# Fitting a minibinder to a helix-turn-helix regulator

How can a small protein cover a hydrophobic surface while accommodating the charges around it? Burying nonpolar side chains is generally favorable, but taking water away from a charge is costly unless a partner replaces it. This was the problem posed by the target, a helix-turn-helix transcriptional regulator from Bacteroidota.

The target sequence, possibly a single domain: MKTHFNVHFLEDSTETLRAIAHPIRIAIIDLLSNNGQMTVTDIYQHLQIEQAIASHHLRILKNKDVVVVERDGKNSLYSLTRPEFHEIIKTLIKVL

The starting minibinder, 92 residues long: MSEAERNRERFERFAAEIEDEFARRMREADGNPRGAEAFRELARAALALLRRPVEEGELIDDEELERHRRSLLRFARHVIRLRRERARRRAS

A model of the two together, with the target as the first chain:
């Protein structure tokens, strides 16, 4: 019986690009690119948006494997999953 | 030439086509040469997401490349739309 090809390749590539093309998600990715790790509180305060809005977009980015969350005591720290997103967001901002 | 080398060469042709298409679309949307070059750079940055499996020898068939082409060009269209919206807001 043949094994299936790499499912991660399909999910990562296609869904990642869809997750990036939104103004609030661009801002979140830019923040993480510049600051490394941040809590949801750091993010929504910096962007001056509601916590629920920041949480919503972070959930989308997490589900598409753009960000990862790590526990640090009571806090949840978000960061970018791949170094490629640093250059993507830098070049994207130049275009906009 | 090995199968892995053929696979990498096919991906590089695909990548070059995407970069050219990004630049072409920005030139048509906005005649600014700096904009077209920046969009080519963005395409190159996005293509990096796909390079590691290819460099590690994973085969990519034509169907997979076509899915990536559609996704990348959809991404290009959305970015051009965002740029236009921001330009309009700054002008008003």
């Amino acid at each position: 019986m043949k094994t299936h090809f790499n499912v991660h390749f399909l999910e990562d590539s296609t869904e990642t690009l869809r997750a990036i093309a939104h103004p609030i998600r661009i801002a979140i990715i830019d923040l993480l690119s510049n600051n490394g790790q941040m809590t949801v509180t750091d993010i929504y305060q910096h962007l001056q948006i509601e916590q629920a809005i920041a949480s919503h977009h972070l959930r989308i980015l997490k589900n598409k494997d753009v960000v990862v969350v790590e526990r640090d005591g009571k806090n949840s720290l978000y960061s970018l999953t791949r170094p490629e997103f640093h250059e993507i967001i830098k070049t994207l901002i130049k275009v906009l | 030439m090995s199968e892995a080398e053929r696979n990498r060469e096919r991906f590089e042709r695909f990548a070059a086509e995407i970069e050219d298409e990004f630049a072409r679309r920005m030139r048509e949307a906005d005649g600014n040469p700096r904009g077209a070059e920046a969009f080519r750079e963005l395409a190159r940055a996005a293509l990096a997401l796909l390079r590691r499996p290819v460099e590690e020898g994973e085969l990519i068939d034509d169907e997979e490349l076509e899915r990536h082409r559609r996704s990348l060009l959809r991404f290009a269209r959305h970015v051009i739309r965002l740029r236009r919206e921001r330009a309009r807001r700054r002008a008003s």

All structures and binding outcomes here were predictions, with no measurements behind them.

In the starting model, the binder's second helix laid Leu42, Ala45 and Leu49 along the target from Arg82 to Val95. Its third helix brought Phe75 to target Leu17 and Ala21, and Val79 to target Leu92 and Val95. In each round, a script mutated the best design so far, called the template.

## The hydrophobic middle

Round 1 combined R52M and F75E, and the predicted strength of binding shrank sharply. In the template, binder Arg52 on helix 2 had only grazed target Glu84, while Phe75 rested on target Leu17 and Ala21. The variant could not be placed reliably on the target. Putting a carboxylate against nonpolar side chains was a plausible cause, although the two mutations were not separated.

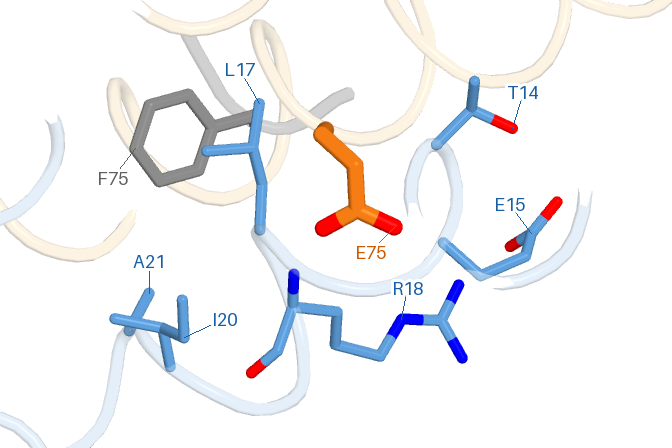
F75E near target Leu17, Arg18 and Ala21, with the old side chain gray, the new one orange and target residues blue. Throughout, dashed lines are the polar contacts of just the one model drawn; the description keeps to bonds found in a majority of the models.

Round 2's variant, L49R with V79F, looked like a far worse binder than the template in the prediction. Binder Leu49 had nestled among target Arg82, Glu84, Phe85 and Ile88, with a backbone hydrogen bond to Arg82, and Val79 had met target Leu92 and Val95. Again no dependable arrangement emerged. The new charge, the added bulk or both may have spoiled the fit.

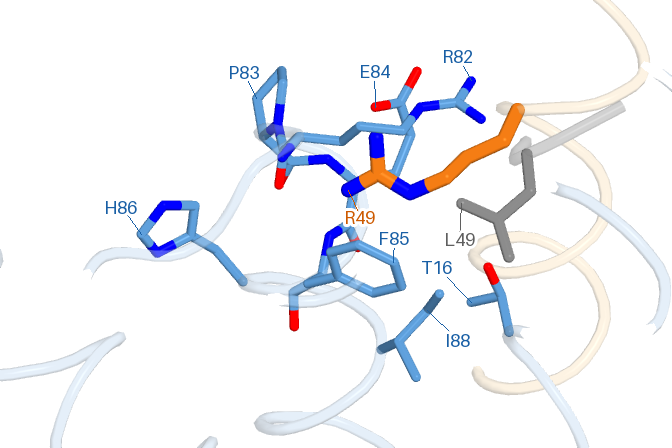
L49R, laid onto the earlier design's pose, near target Arg82, Glu84, Phe85 and Ile88.

With L49I and R83Y in place in round 3, modelled binding was much weaker than for the template. Binder Ile49 kept target Phe85 and Ile88 and reached Phe9, but lost Arg82 and Glu84. On helix 3, Tyr83 gave up the arginine's hydrogen bond to the backbone of target Val95. New bonds from binder His78 and Arg86 to the target backbone apparently did not compensate.

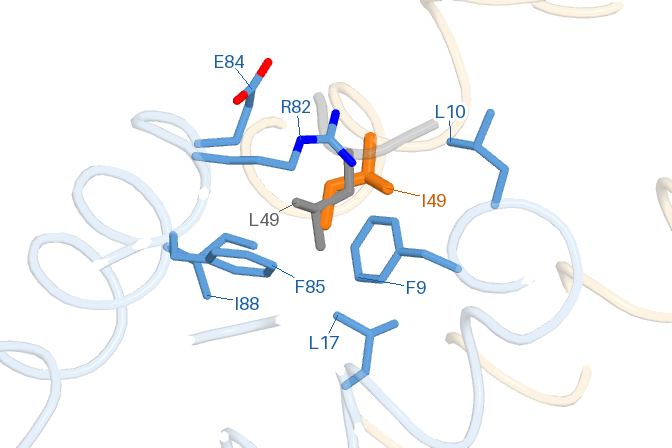
L49I among target Phe9, Arg82, Phe85 and Ile88.

In round 4, F75Y and R90E rendered the binder far less sticky in the model. Binder Tyr75 held target Leu17 but lost Ala21, and Glu90, near the end of helix 3, lost the arginine's faint contact with target Leu96. Tyrosine's hydroxyl may have suited this nonpolar patch poorly, though the charge reversal could also have contributed.

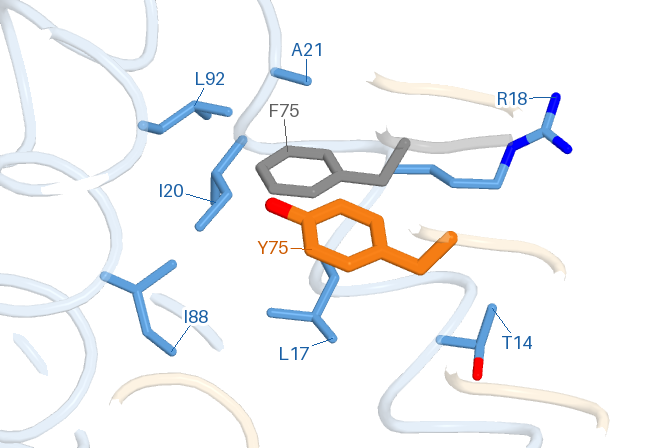
F75Y beside target Leu17, Ile20 and Ala21.

## Along the target's C-terminal helix

The thing to know about round 5, V79F with R86I, was that it weakened the predicted interaction. Binder Phe79 retained target Leu92 and Val95 and added Leu96, while Arg83 settled against target Val95. Farther along helix 3, Ile86 only brushed target Leu96, where the longer arginine had packed. The ring's extra reach may not have repaid that loss.

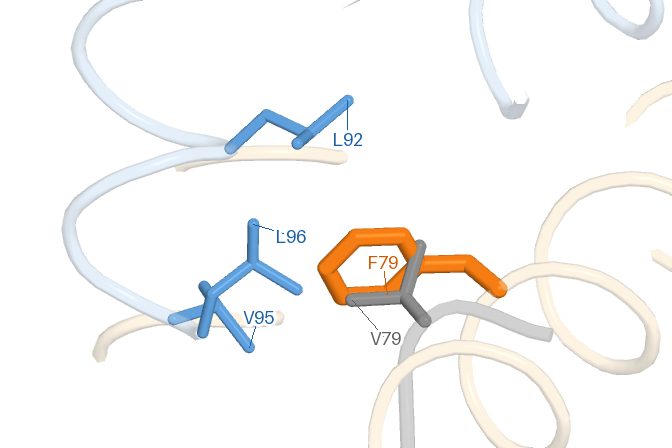
V79F beside target Leu92, Val95 and Leu96.

When A45Y was introduced in round 6, the computed complex was weaker. Binder Ala45 had sat against target Glu87 and Ile88. Tyrosine kept both and reached target Thr91, as did binder Glu41. These added contacts did not explain the result; perhaps the ring fitted awkwardly where a methyl group had sufficed.

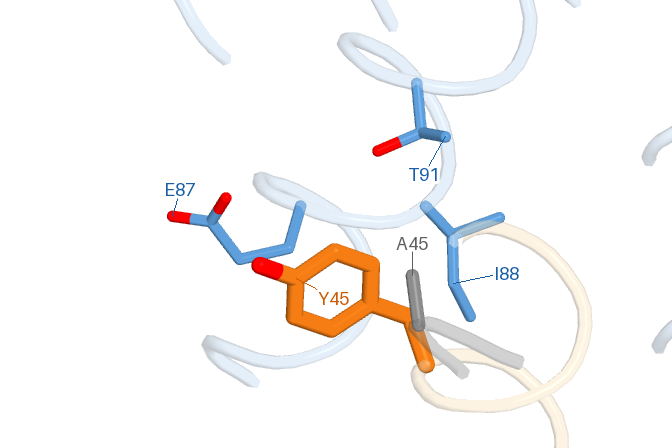
A45Y beside target Glu87, Ile88 and Thr91.

For the G35A variant of round 7, the predicted strength of binding grew, and it became the template. Binder position 35, in helix 2, made no lasting target contact before or after. Alanine favors a helix more than glycine does, so it may have steadied the helix that presented Leu42 and Leu49.

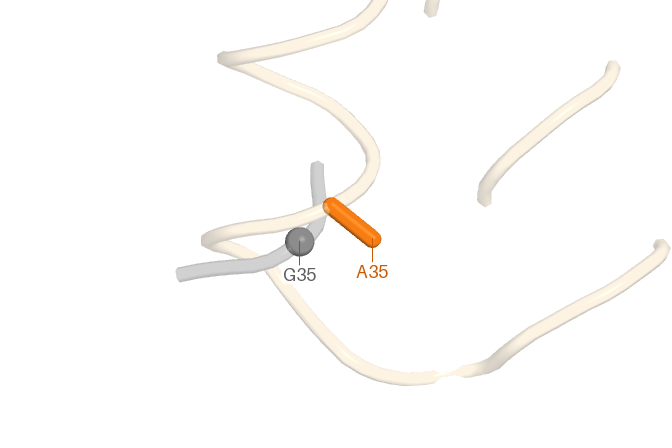
G35A, with no target residue close enough to be drawn.

Round 8's A48G variant looked like neither a better nor a worse binder than the template in the model. In this template, binder Ala48 on helix 2 only skimmed target Arg82 and Glu84, and glycine did the same. The methyl group seemed to contribute little there, and the template stayed as it was.

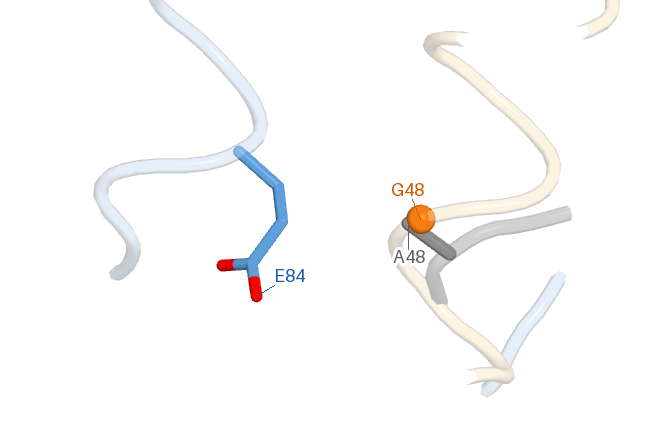
A48G near target Glu84.

## Across the target's two flanks

With L72F in place in round 9, predicted binding was about the same as for the template. On helix 3, binder Leu72 had touched target Thr14, whereas phenylalanine met Leu17. Binder Ala46 and Leu49 lost that same leucine, and Leu49 also lost target Ser13. The ring appeared merely to redistribute the packing and was not kept.

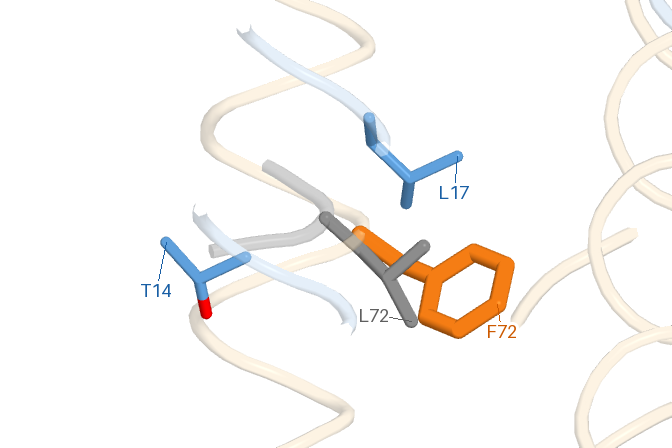
L72F near target Thr14 and Leu17.

In round 10, L42M and L82F rendered the modelled binder much less sticky. Binder Leu42 had spanned target Ile88, Thr91, Leu92 and Val95, but methionine held only Thr91 and Leu92. On helix 3, Phe82 traded target Ala21 for Pro23 and Leu96, and Leu72 left target Thr14. Both replacements were hydrophobic, which suggested that shape mattered at one or both sites.

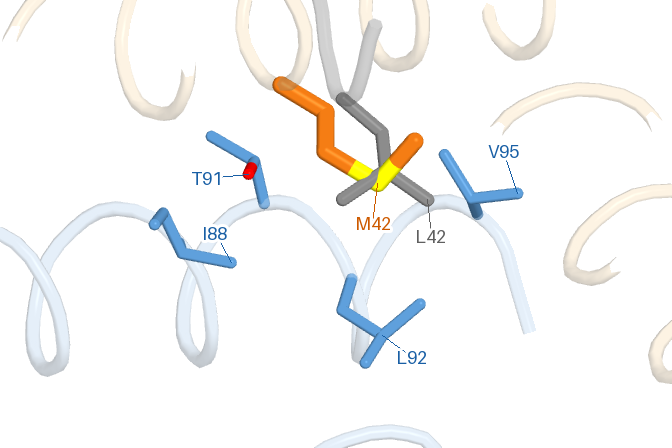
L42M among target Ile88, Thr91, Leu92 and Val95.

The main point about round 11, E3D with L49Y, was that it weakened the computed interaction. Binder position 3, on helix 1, had no stable target contact either way. Tyr49 gained target Thr16 but lost Ser13, Leu17, Ile88 and the hydrogen bond to Arg82. Binder Glu64 picked up target Leu10, while Leu72 lost target Thr14. Tyrosine seemed less able than leucine to fill the space between the target's helices.

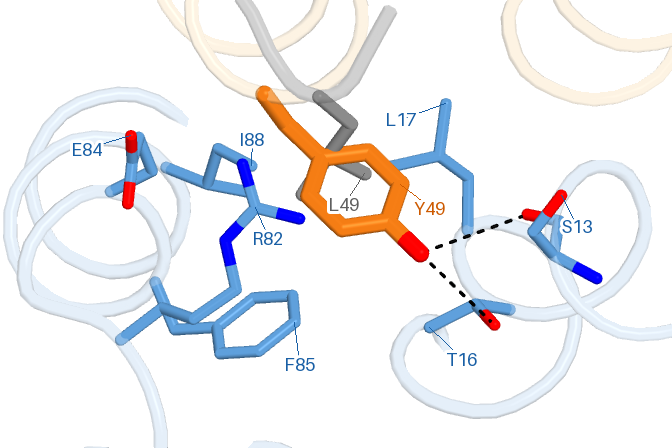
L49Y near target Ser13, Thr16, Leu17 and Phe85.

When A38M and L49Y were introduced in round 12, the predicted complex was far weaker. Binder position 38, on helix 2, leaned on target Lys94 as either residue. Tyr49 again lost target Ser13, Leu17, Ile88 and the hydrogen bond, and Leu72 again left target Thr14. The repetition cast suspicion on tyrosine, though it was never tested alone.

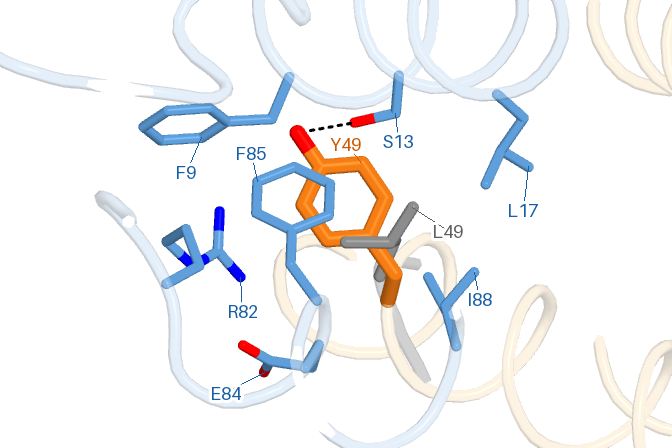
L49Y near target Arg82, Glu84, Phe85 and Ile88.

For round 13's L82G variant, the expected strength of binding fell steeply. Binder Leu82 had covered target Ala21, and glycine kept no steady contact. Binder Leu42 also lost target Val95, and Leu49 lost target Ser13 and Glu84. Removing the side chain probably cost both local packing and helix rigidity, loosening the wider fit.

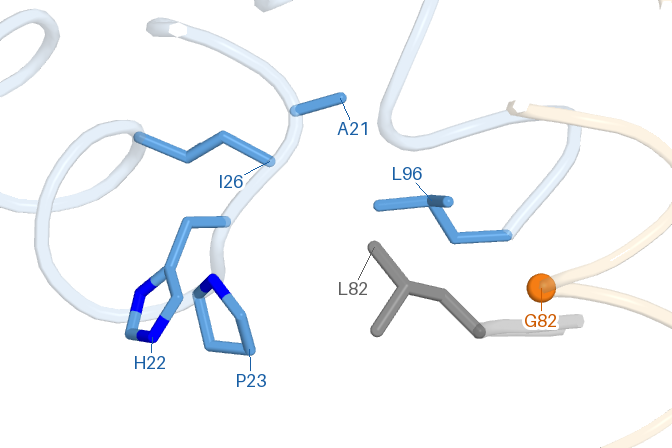
L82G near target Ala21, Pro23 and Leu96.

The A46E variant of round 14 looked, by computation, like a far worse binder than the template. On helix 2, binder Ala46 had faced target Leu17, and glutamate touched both Leu17 and Ile88. Binder Leu49 lost target Ser13 and Leu17, and Leu72 lost target Thr14. A larger, charged group between nonpolar residues likely paid for shedding water and disturbed its neighbors.

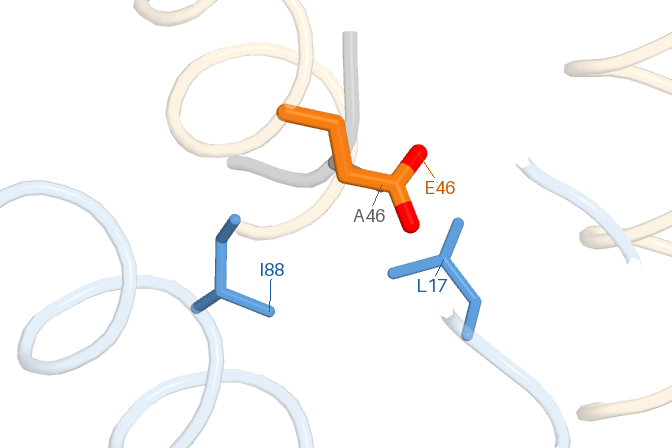
A46E beside target Leu17 and Ile88.

## Along the target's N-terminal helix

With E58A and H78D in place in round 15, predicted binding was stronger than for the template, and both were carried forward. Binder loop position 58 went from grazing target Val7 and Leu10 to grazing Phe5 and Leu10. On helix 3, Asp78 lost the histidine's packing on target Ala21 and the hydrogen bond to its backbone. Binder Phe75 gained target Ile20 and Leu82 gained target Pro23, although Glu64 approached the like-charged target Glu11. Better hydrophobic seating may have outweighed the costs, but neither mutation could be credited alone.

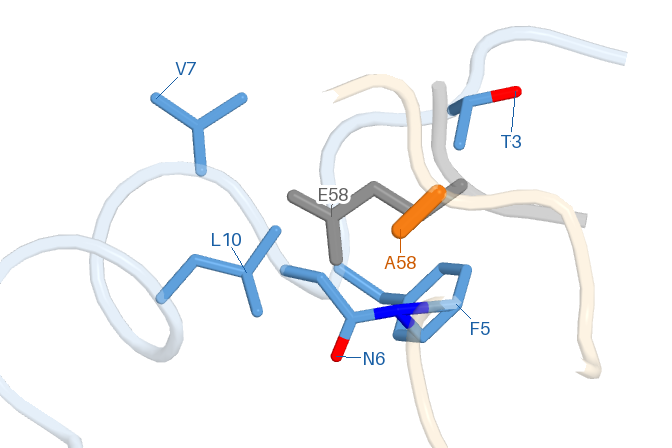
E58A near target Phe5, Val7 and Leu10.

In round 16, E56Q made the binder no more or less sticky in the prediction, and it was not adopted. Binder Glu56, on helix 2, had lacked a regular partner, and glutamine only brushed target Phe5. Binder Glu64 no longer sat close to target Glu11, without evident benefit. Charge at position 56 seemed to matter little.

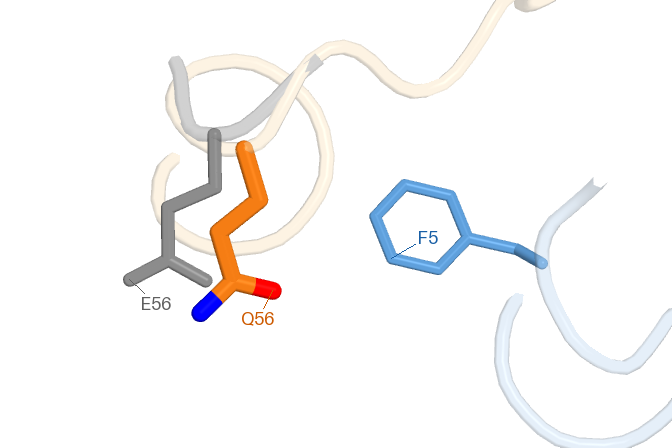
E56Q near target Phe5.

The thing to know about F75M, in round 17, was that it greatly weakened the modelled interaction. Binder Phe75 had covered target Leu17 and Ile20; methionine met Phe9 and Leu17, and the binder shifted. Binder Leu49 reached target Phe9, and Leu50 and Ser71 reached target Leu10, but Ala46 and Leu49 lost target Leu17. A flexible chain apparently could not stand in for the flat, nonpolar ring.

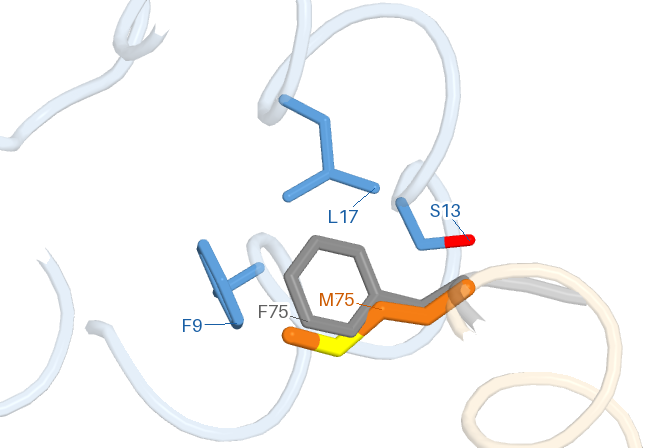
F75M, with the old binder laid onto the new pose, near target Phe9, Ser13 and Leu17.

When H68E was introduced in round 18, the predicted complex was about as tight as before, so the template stood. On helix 3, binder His68 had packed against target Glu11 and Thr14 and hydrogen-bonded to Thr14 and the Leu10 backbone. Binder Glu68 and Ser71 now both bonded to the side chain and backbone of target Thr14, while Ala46 lost target Leu17. One polar network seemed to replace another.

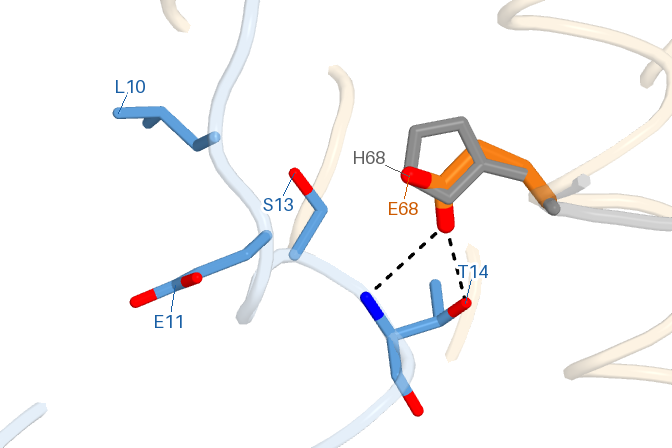
H68E near target Leu10, Glu11 and Thr14.

## The edge at target Val95

For the F39L variant of round 19, the predicted strength of binding persisted, and the template was retained. Binder position 39, on helix 2, rested on target Val95 as either residue, and binder Ala38 and Val79 joined it in the variant. Leucine appeared to supply enough nonpolar surface without a ring.

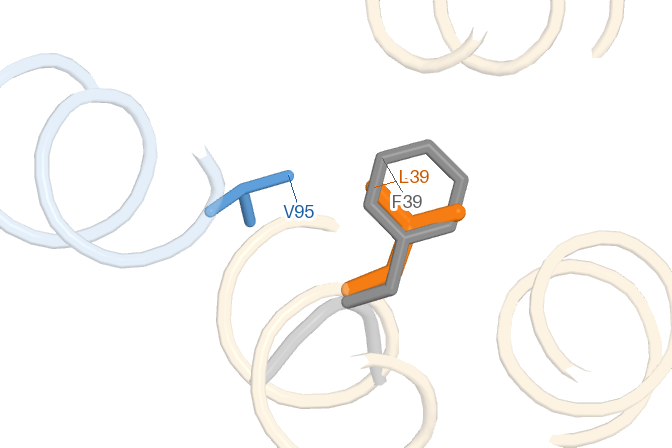
F39L beside target Val95.

## The interface as a whole

The best design came from round 15 and carried G35A, E58A and H78D. It was predicted to bind far better than the start, with a confidently modelled interface.

Its sequence: MSEAERNRERFERFAAEIEDEFARRMREADGNPRAAEAFRELARAALALLRRPVEEGALIDDEELERHRRSLLRFARDVIRLRRERARRRAS

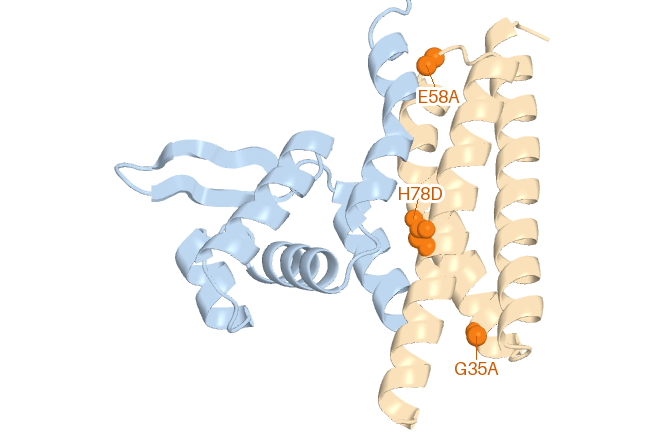
The final complex, with the target pale blue, the binder pale orange and side chains that differ from the start as orange spheres.

The predictions favored a closely fitted nonpolar center. Binder Leu42 lay along target Ile88, Thr91, Leu92 and Val95, Leu49 bridged target Leu17 and Phe85, Phe75 covered target Leu17 and Ile20, and Leu82 met target Ala21 and Pro23. Single mutations supported phenylalanine at 75, leucine over glycine at 82, and small side chains at 45 and 46. The case for binder Leu42, Leu49, Val79 and the hydrogen-bonding Arg83 rested on paired mutations and was less certain.

Around that center, the models kept a salt bridge from binder Glu41 to target Lys94 and tolerated the changes tried at binder positions 39, 48, 56, 68 and 72. They favored helix-forming alanine at 35, and Ala58 together with Asp78. They argued against placing charge beside target Leu17, putting bulk where alanine already fitted, and treating hydrophobic residues in the center as interchangeable.